The target is a transglutaminase-like superfamily protein from Promicromonosporaceae, or possibly one domain of it. Its site combines strands bearing small hydrophobic side chains, arginine-rich helices and a largely nonpolar loop near the C-terminus.

Target sequence: MTAPAALRRLRAVPLALRFLGALLLLETRLRRWDVARVARRYDLALLASPEPAAGDLDPGTLDDAETRELRVLRRVLRLPGVNGTCLRSAILAGRVLRDRRPALVLGVAKAGGVVRAHAWLRVDGRDLDLDRGTGFRPLVVPTPGA

Starting minibinder, 72 residues: MKKIYYLKFDDIQLAIFPKKGEKGENLFVYISKPDKPPPKSLEEAEELSKKYDGVVFYVNIPDDLDFPYYKN

Modelled complex:
Amino acid sequence: MTAPAALRRLRAVPLALRFLGALLLLETRLRRWDVARVARRYDLALLASPEPAAGDLDPGTLDDAETRELRVLRRVLRLPGVNGTCLRSAILAGRVLRDRRPALVLGVAKAGGVVRAHAWLRVDGRDLDLDRGTGFRPLVVPTPGA
Amino acid sequence: MKKIYYLKFDDIQLAIFPKKGEKGENLFVYISKPDKPPPKSLEEAEELSKKYDGVVFYVNIPDDLDFPYYKN
Repeated sequence: MTAPAALRRLRAVPLALRFLGALLLLETRLRRWDVARVARRYDLALLASPEPAAGDLDPGTLDDAETRELRVLRRVLRLPGVNGTCLRSAILAGRVLRDRRPALVLGVAKAGGVVRAHAWLRVDGRDLDLDRGTGFRPLVVPTPGA
Repeated sequence: MKKIYYLKFDDIQLAIFPKKGEKGENLFVYISKPDKPPPKSLEEAEELSKKYDGVVFYVNIPDDLDFPYYKN
């Protein structure tokens, strides 16, 4: 791992600064708005069907720019002092993949009498979860007449 | 009347209203800010969702579902 890896890290700095700025803006929006309104502001659909995902999204279907941006985003979310929750991770990953019309997925799980929640992304019927949650049932918007 | 569940998850608060379904139990979930009082009934949650252009989600929990199935 020599000059090409170092050059990639140097070229990632402006993108990392962009993600930090985006996180600050997202922070203010999450404090003001309900998650459904935040999803609309970020052009993220909500699930309308209970059909399970076809599996995990294959990383090989991403282009080089998408792959690089998601890698930088993950690193930024893990920086000390950064509030890198799964909700923020899913929303900003959705911005990276915005041309694929992603859905923001919220899910719940119950284990040992404790209910937990998680957030991730669905793209083309497949799940993308940067925080790799397991066992969560996705929430859907009710159909009319339900 | 089924027990109502409240959960805080980072920047969101879930109010969970169970109802009987044809194939197990339907959980209706309203999501709001954790510093706001949650709705006390599903009807109030539906009113709040309309007022704030939000949504009430649901999930079905089958009677005999082995946990977990969401990673399919």

All structures and binding changes here are computed predictions, not measurements.

At the start, binder strand 1 lies against target V115 to H118, and strand 4 follows the target loop from R137 to P142. Each variant is built on the running best and compared with it. Substitutions always refer to the binder.

F9Y/F67Q reads as a non-event for predicted binding. In strand 1, tyrosine keeps the phenylalanine's packing on target C86 and A117 but loses H118. Binder position 67, in helix 2, has no stable contact before or after.

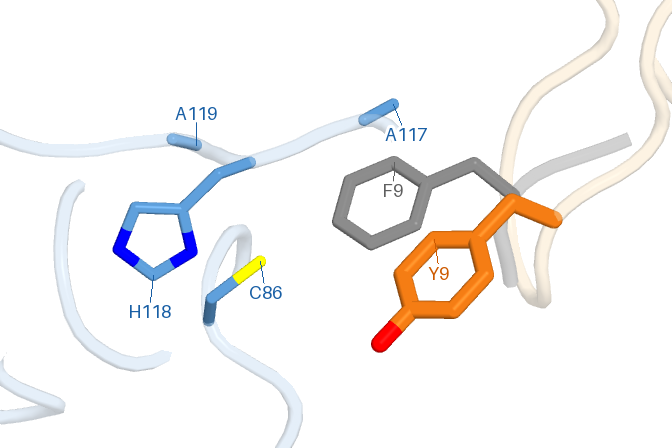
F9Y near target C86, A117, H118 and A119, with the old side chain gray, the new one orange and target residues blue. The close-ups each come from a single predicted structure, whose polar contacts are dashed; the text counts only contacts that most of the models share.

The main point about L14D/Y58Q is that it weakens the predicted interaction. Binder L14 in strand 2 had packed against target A117, and binder Y58 in strand 4 against target V140 to P142. The variant cannot be placed reliably, so its contacts are unknown. Burying a charge may be costly, but neither substitution is isolated.

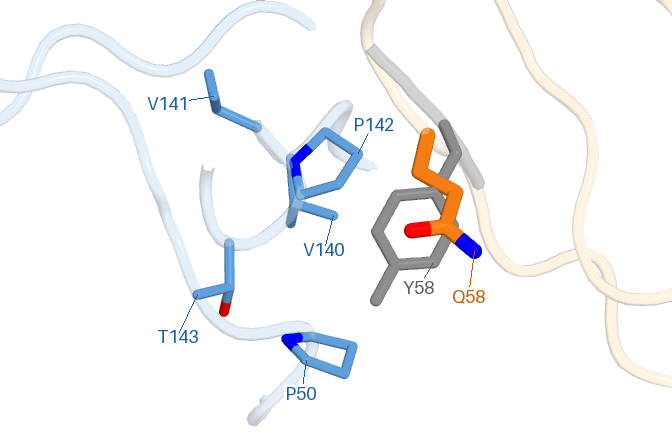
Y58Q beside target P50 and V140 to T143.

With F9N installed, the design is expected to bind about equally well. The small amide gives up the ring's contacts with target C86, A117 and H118, while binder D11 gains a hydrogen bond to target T85. The ring appears dispensable, or its loss is offset.

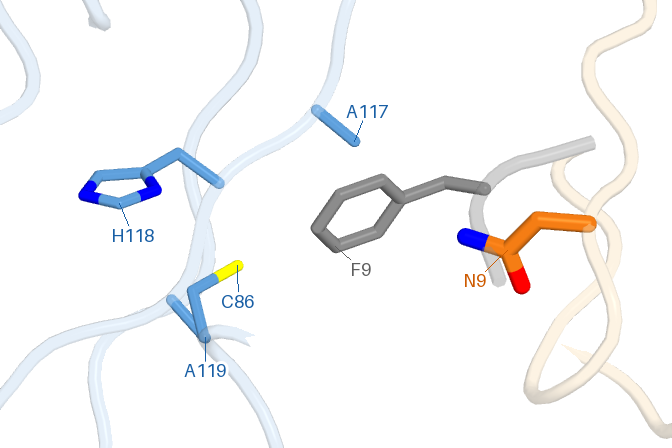
F9N with target C86 and A117 to A119.

F9Y alone comes out neutral for predicted binding. Of the ring's three target partners only C86 remains, and elsewhere binder E25 gains a salt bridge to target K110 as binder D53 loses one to target R40. The starting design remains the running best.

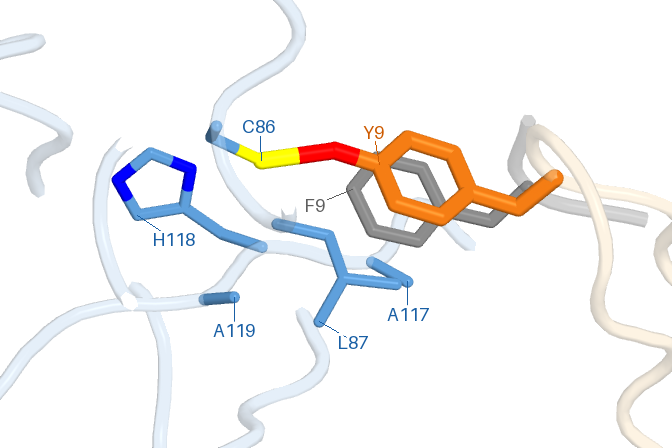
F9Y among target C86, L87 and A117 to A119.

Y70L leaves the modelled interaction essentially alone. This loop tyrosine only grazes target V108 and G135, and leucine finds no lasting contact, so there was probably little to lose.

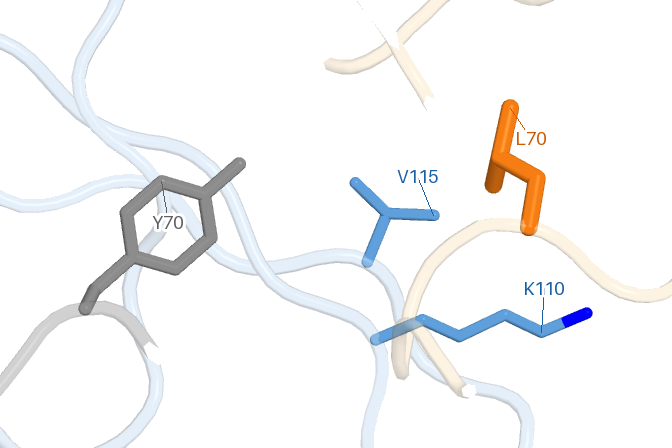
Y70L near target K110 and V115, with the old binder overlaid on the new pose.

With V56L in place, the design is predicted to be a superior binder, and it becomes the running best. This strand 4 side chain brushes target P142 before, and V141 and P142 after, which hardly explains the gain. The effect may be indirect, since binder K33 and D53 both pick up contacts with target D34.

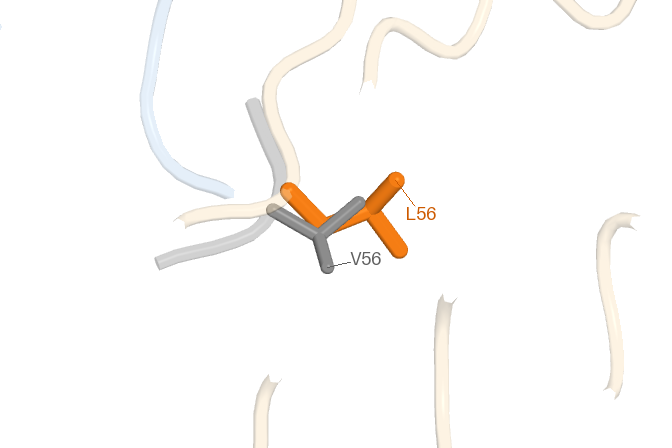
V56L, with no target residue near enough to be drawn.

V59A counts as a gain for predicted binding and is carried forward. Valine in strand 4 rests on target R137 and L139, whereas alanine only skims that stretch. Elsewhere, binder K33 gains packing on target R31, and binder Y70 on target K110. Removing the branched side chain may let the binder settle more comfortably.

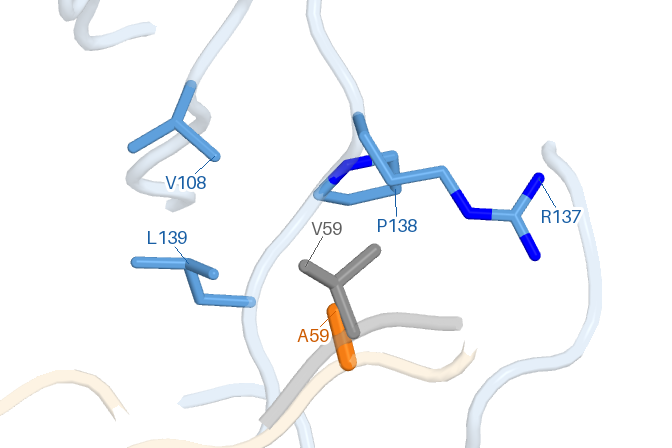
V59A facing target V108 and R137 to L139.

The thing to know about F57A is that it strengthens the predicted interaction, so it joins the running best. The strand 4 phenylalanine reaches target L46, L106, L139 and V141, and alanine keeps only V141. However, binder I12 now meets target V35 and L87, and binder I31 meets target L106. The ring may have been holding neighbouring strands away from this hydrophobic surface.

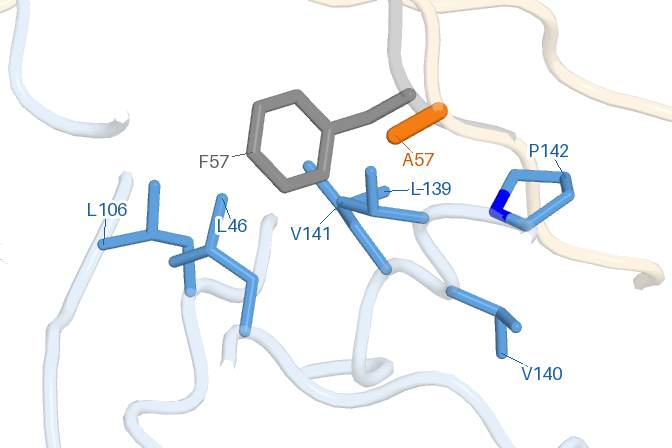
F57A with target L46, L106 and L139 to P142.

With I12F/V55E installed, the design is expected to be a far inferior binder. In strand 2, phenylalanine keeps target V35 but trades L87 and L106 for A117. In strand 4, glutamate retains the valine's contacts with target A36 and V141, adding L46 and a salt bridge to R40. Binder L7 and F9 both lose packing. An oversized ring or a charge among nonpolar groups could be responsible.

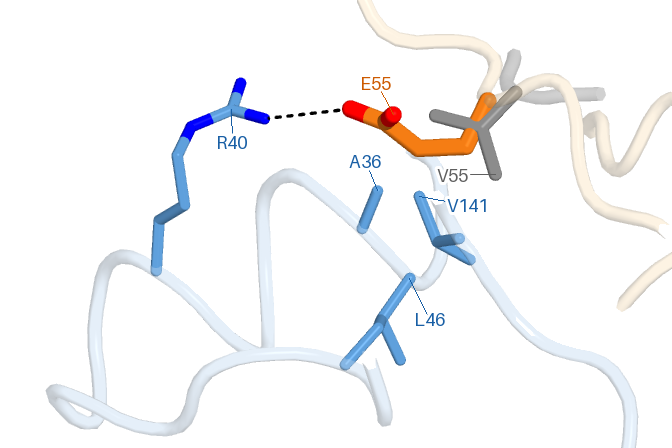
V55E among target A36, R40, L46 and V141.

Y5W/Y58R makes little difference to predicted binding. Tryptophan in strand 1 still lies against target K110 and V115, without the tyrosine's hydrogen bond to K110. Arginine at binder position 58 loses packing on target V140 but keeps P142 and the backbone hydrogen bond to V140, which requires no particular side chain.

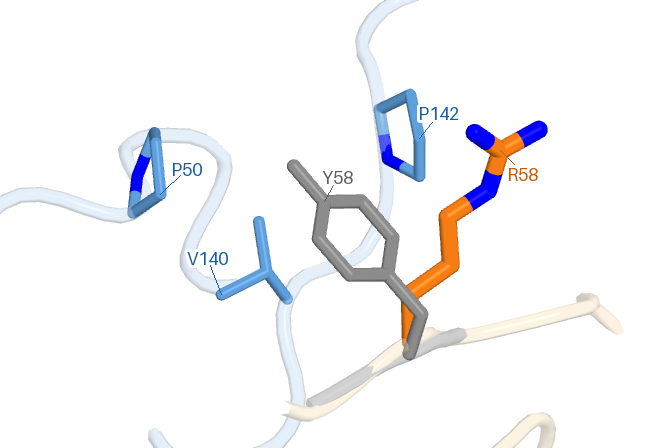
Y58R next to target P50, V140 and P142.

L27P weakens the modelled interaction. The strand 3 leucine makes only glancing contact with target V108, and proline makes no steady one. Because proline lacks an amide hydrogen and restricts the backbone, a disturbed binder sheet is a likelier cause than that small loss.

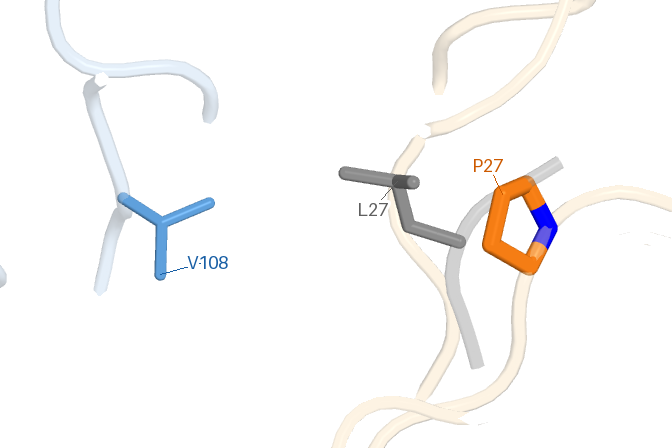
L27P near target V108.

Carrying L7I/A15P, the design is predicted to bind far worse. Isoleucine in strand 1 keeps the leucine's target partners, V115 to A117, and binder position 15 in strand 2 has no stable contact either way. The pose shifts, however, and binder I12 loses target L87 and L106. A proline-distorted strand is plausible, though the two substitutions cannot be separated.

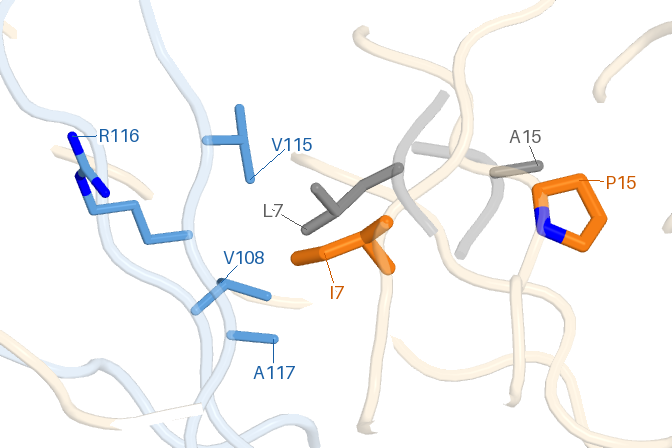
L7I/A15P with target V108 and V115 to A117.

V29M/Y58Q amounts to a large loss for predicted binding. Methionine in strand 3 adds target V108 to the valine's contact with L139. Glutamine keeps the backbone bond to target V140 but no longer packs against V140 or P142. Both variants containing Y58Q lose ground, which casts suspicion on it, but crowding by methionine could also contribute.

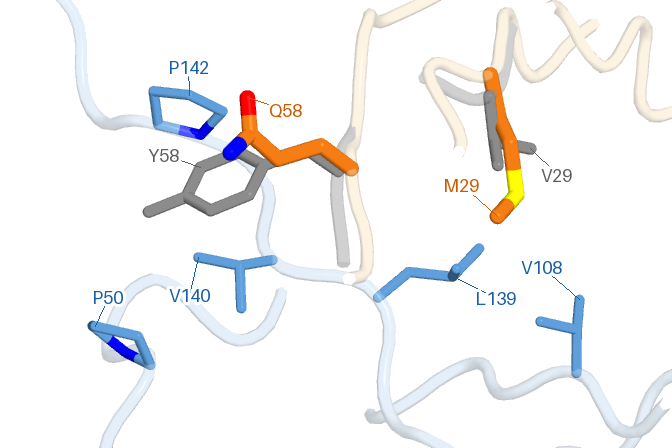
V29M/Y58Q with target P50, V108, L139, V140 and P142.

The point about K33R is that it leaves the predicted interaction much as it was. The loop lysine hydrogen-bonds to the backbone of target L30 and R31, while arginine bonds to that of R32. Both lie along target R32 to D34, so either long, positive side chain seems to suit this helix end.

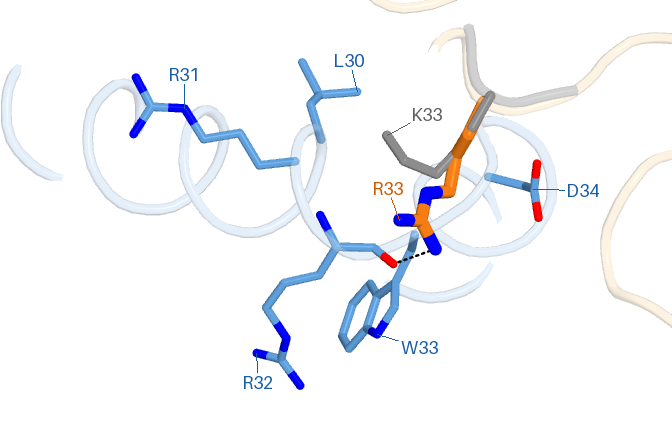
K33R alongside target L30 to D34.

With Y5F installed, the model predicts an equivalent binder. The ring stays on target V115 but loses its hydrogen bond and packing with K110, suggesting that the hydroxyl adds little.

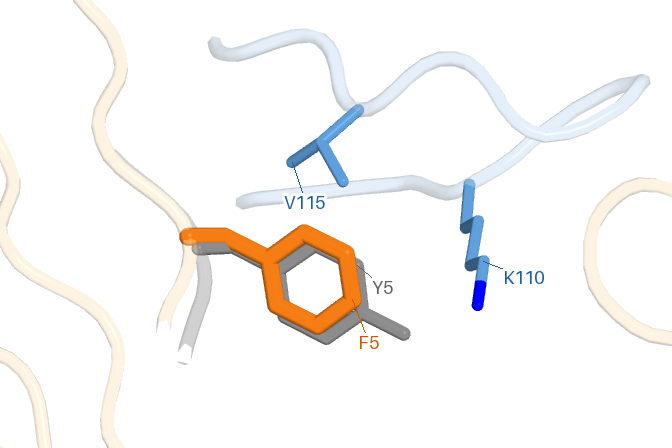
Y5F beside target K110 and V115.

P62G/P68W registers as a gain for predicted binding and becomes the running best. Glycine gives up the strand 4 proline's faint contact with target R137. In helix 2, where proline only brushed the target, tryptophan covers target V108, A109, K110 and V115, with a backbone hydrogen bond to K110. Binder D64 also gains a salt bridge to target R137. Burial of the broad indole is an attractive explanation, but added backbone freedom from glycine may share the credit.

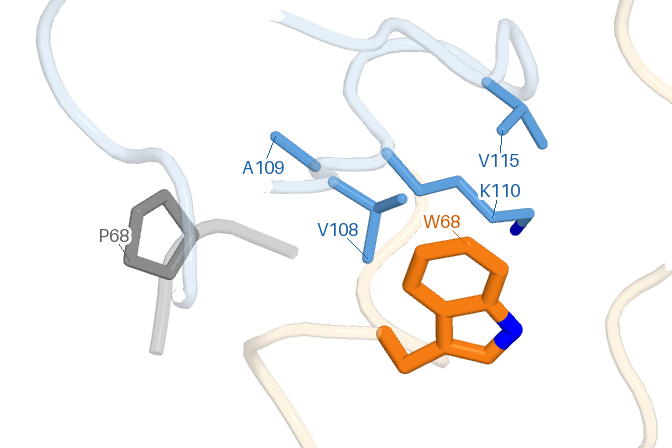
P68W against target V108 to K110 and V115, with the old binder overlaid on the new pose.

A59Y leaves the computed interaction about the same and is not kept. Tyrosine turns the alanine's light touch into packing on target R137 and P138, while binder N60 loses its backbone hydrogen bond to target R137. Since a large ring is tolerated, valine's earlier disadvantage may lie in its branching more than its size.

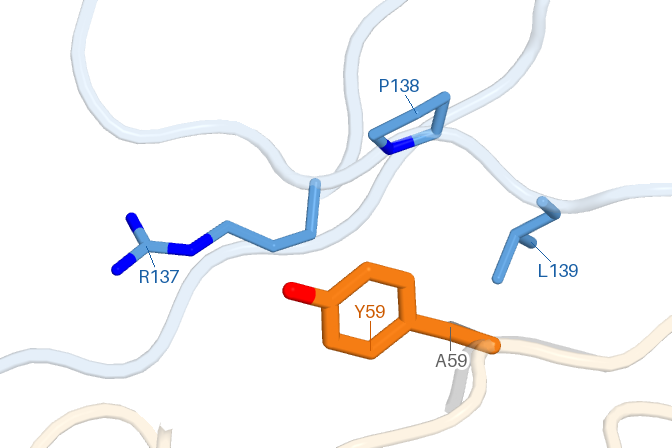
A59Y facing target R137 to L139.

With A57L in place, the design is expected to be an inferior binder. Leucine adds target L139 and V140 to the alanine's contact with V141, but binder I12 loses target L87 and binder V55 loses target V141. As with phenylalanine, bulk here seems to come at the expense of neighbouring contacts.

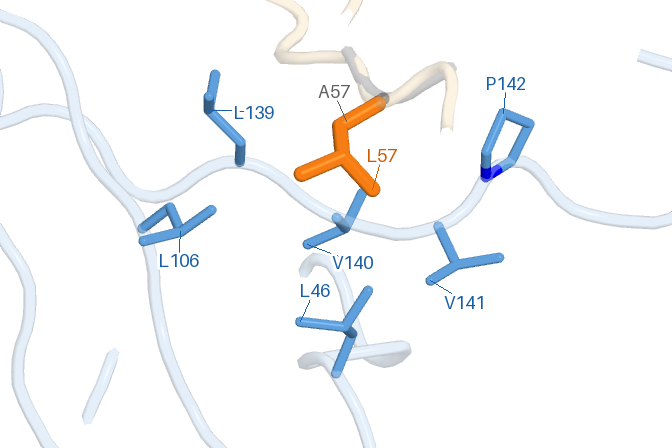
A57L with target L46, L106 and L139 to P142.

G54P is a loss for predicted binding. Proline presses against target D34, which the loop glycine only grazed, and binder K33 loses its hydrogen bond to the backbone of target R31. The loop may need a conformation that proline cannot adopt.

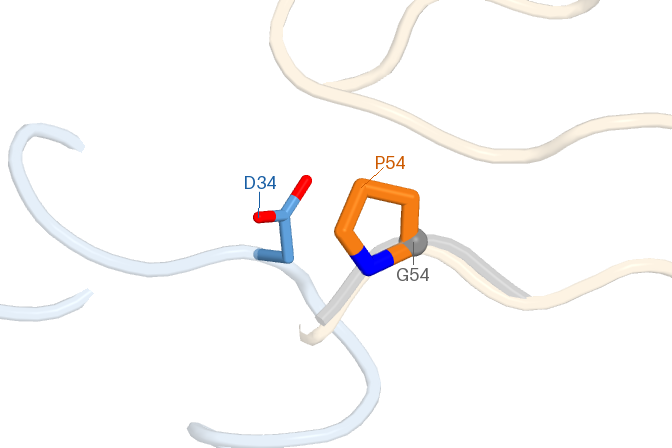
G54P next to target D34.

The best design overall carries V56L/F57A/V59A/P62G/P68W. It is predicted to bind far better than the start, and its interface is modelled with confidence.

Final sequence: MKKIYYLKFDDIQLAIFPKKGEKGENLFVYISKPDKPPPKSLEEAEELSKKYDGVLAYANIGDDLDFWYYKN

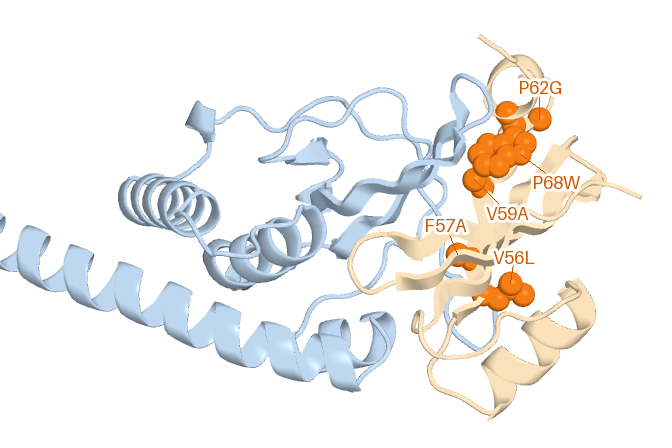
The final complex, with the target pale blue, the binder pale orange and side chains that differ from the start as orange spheres.

The predictions favor a binder sheet that lays hydrophobic side chains across the site: binder L7 on target V115 to A117, binder I12 on target V35, L87 and L106, and binder V29 and V55 on target L139 and V141 respectively. On binder strand 4, they prefer alanine at 57 to leucine or phenylalanine, alanine or tyrosine at 59 to valine, and leucine at 56 to valine. Binder position 58 pairs with the backbone of target V140 and seems best with a side chain that also covers target P142. Tryptophan at binder position 68, tested only together with glycine at 62, is favored over the target patch formed by V108 to K110 and V115.

Around this core, lysine or arginine at binder position 33 meets backbone groups at the target's helix end, and binder aspartates pair with target R40, R88 and R137. Binder positions 5, 9 and 70 tolerate the substitutions tried. The predictions argue against bulk at binder position 57 and proline at 27 or 54. Less certainly, because they were tried only in pairs, they also argue against proline at 15, acidic residues at 14 or 55, larger side chains at 12 or 29, and glutamine at 58.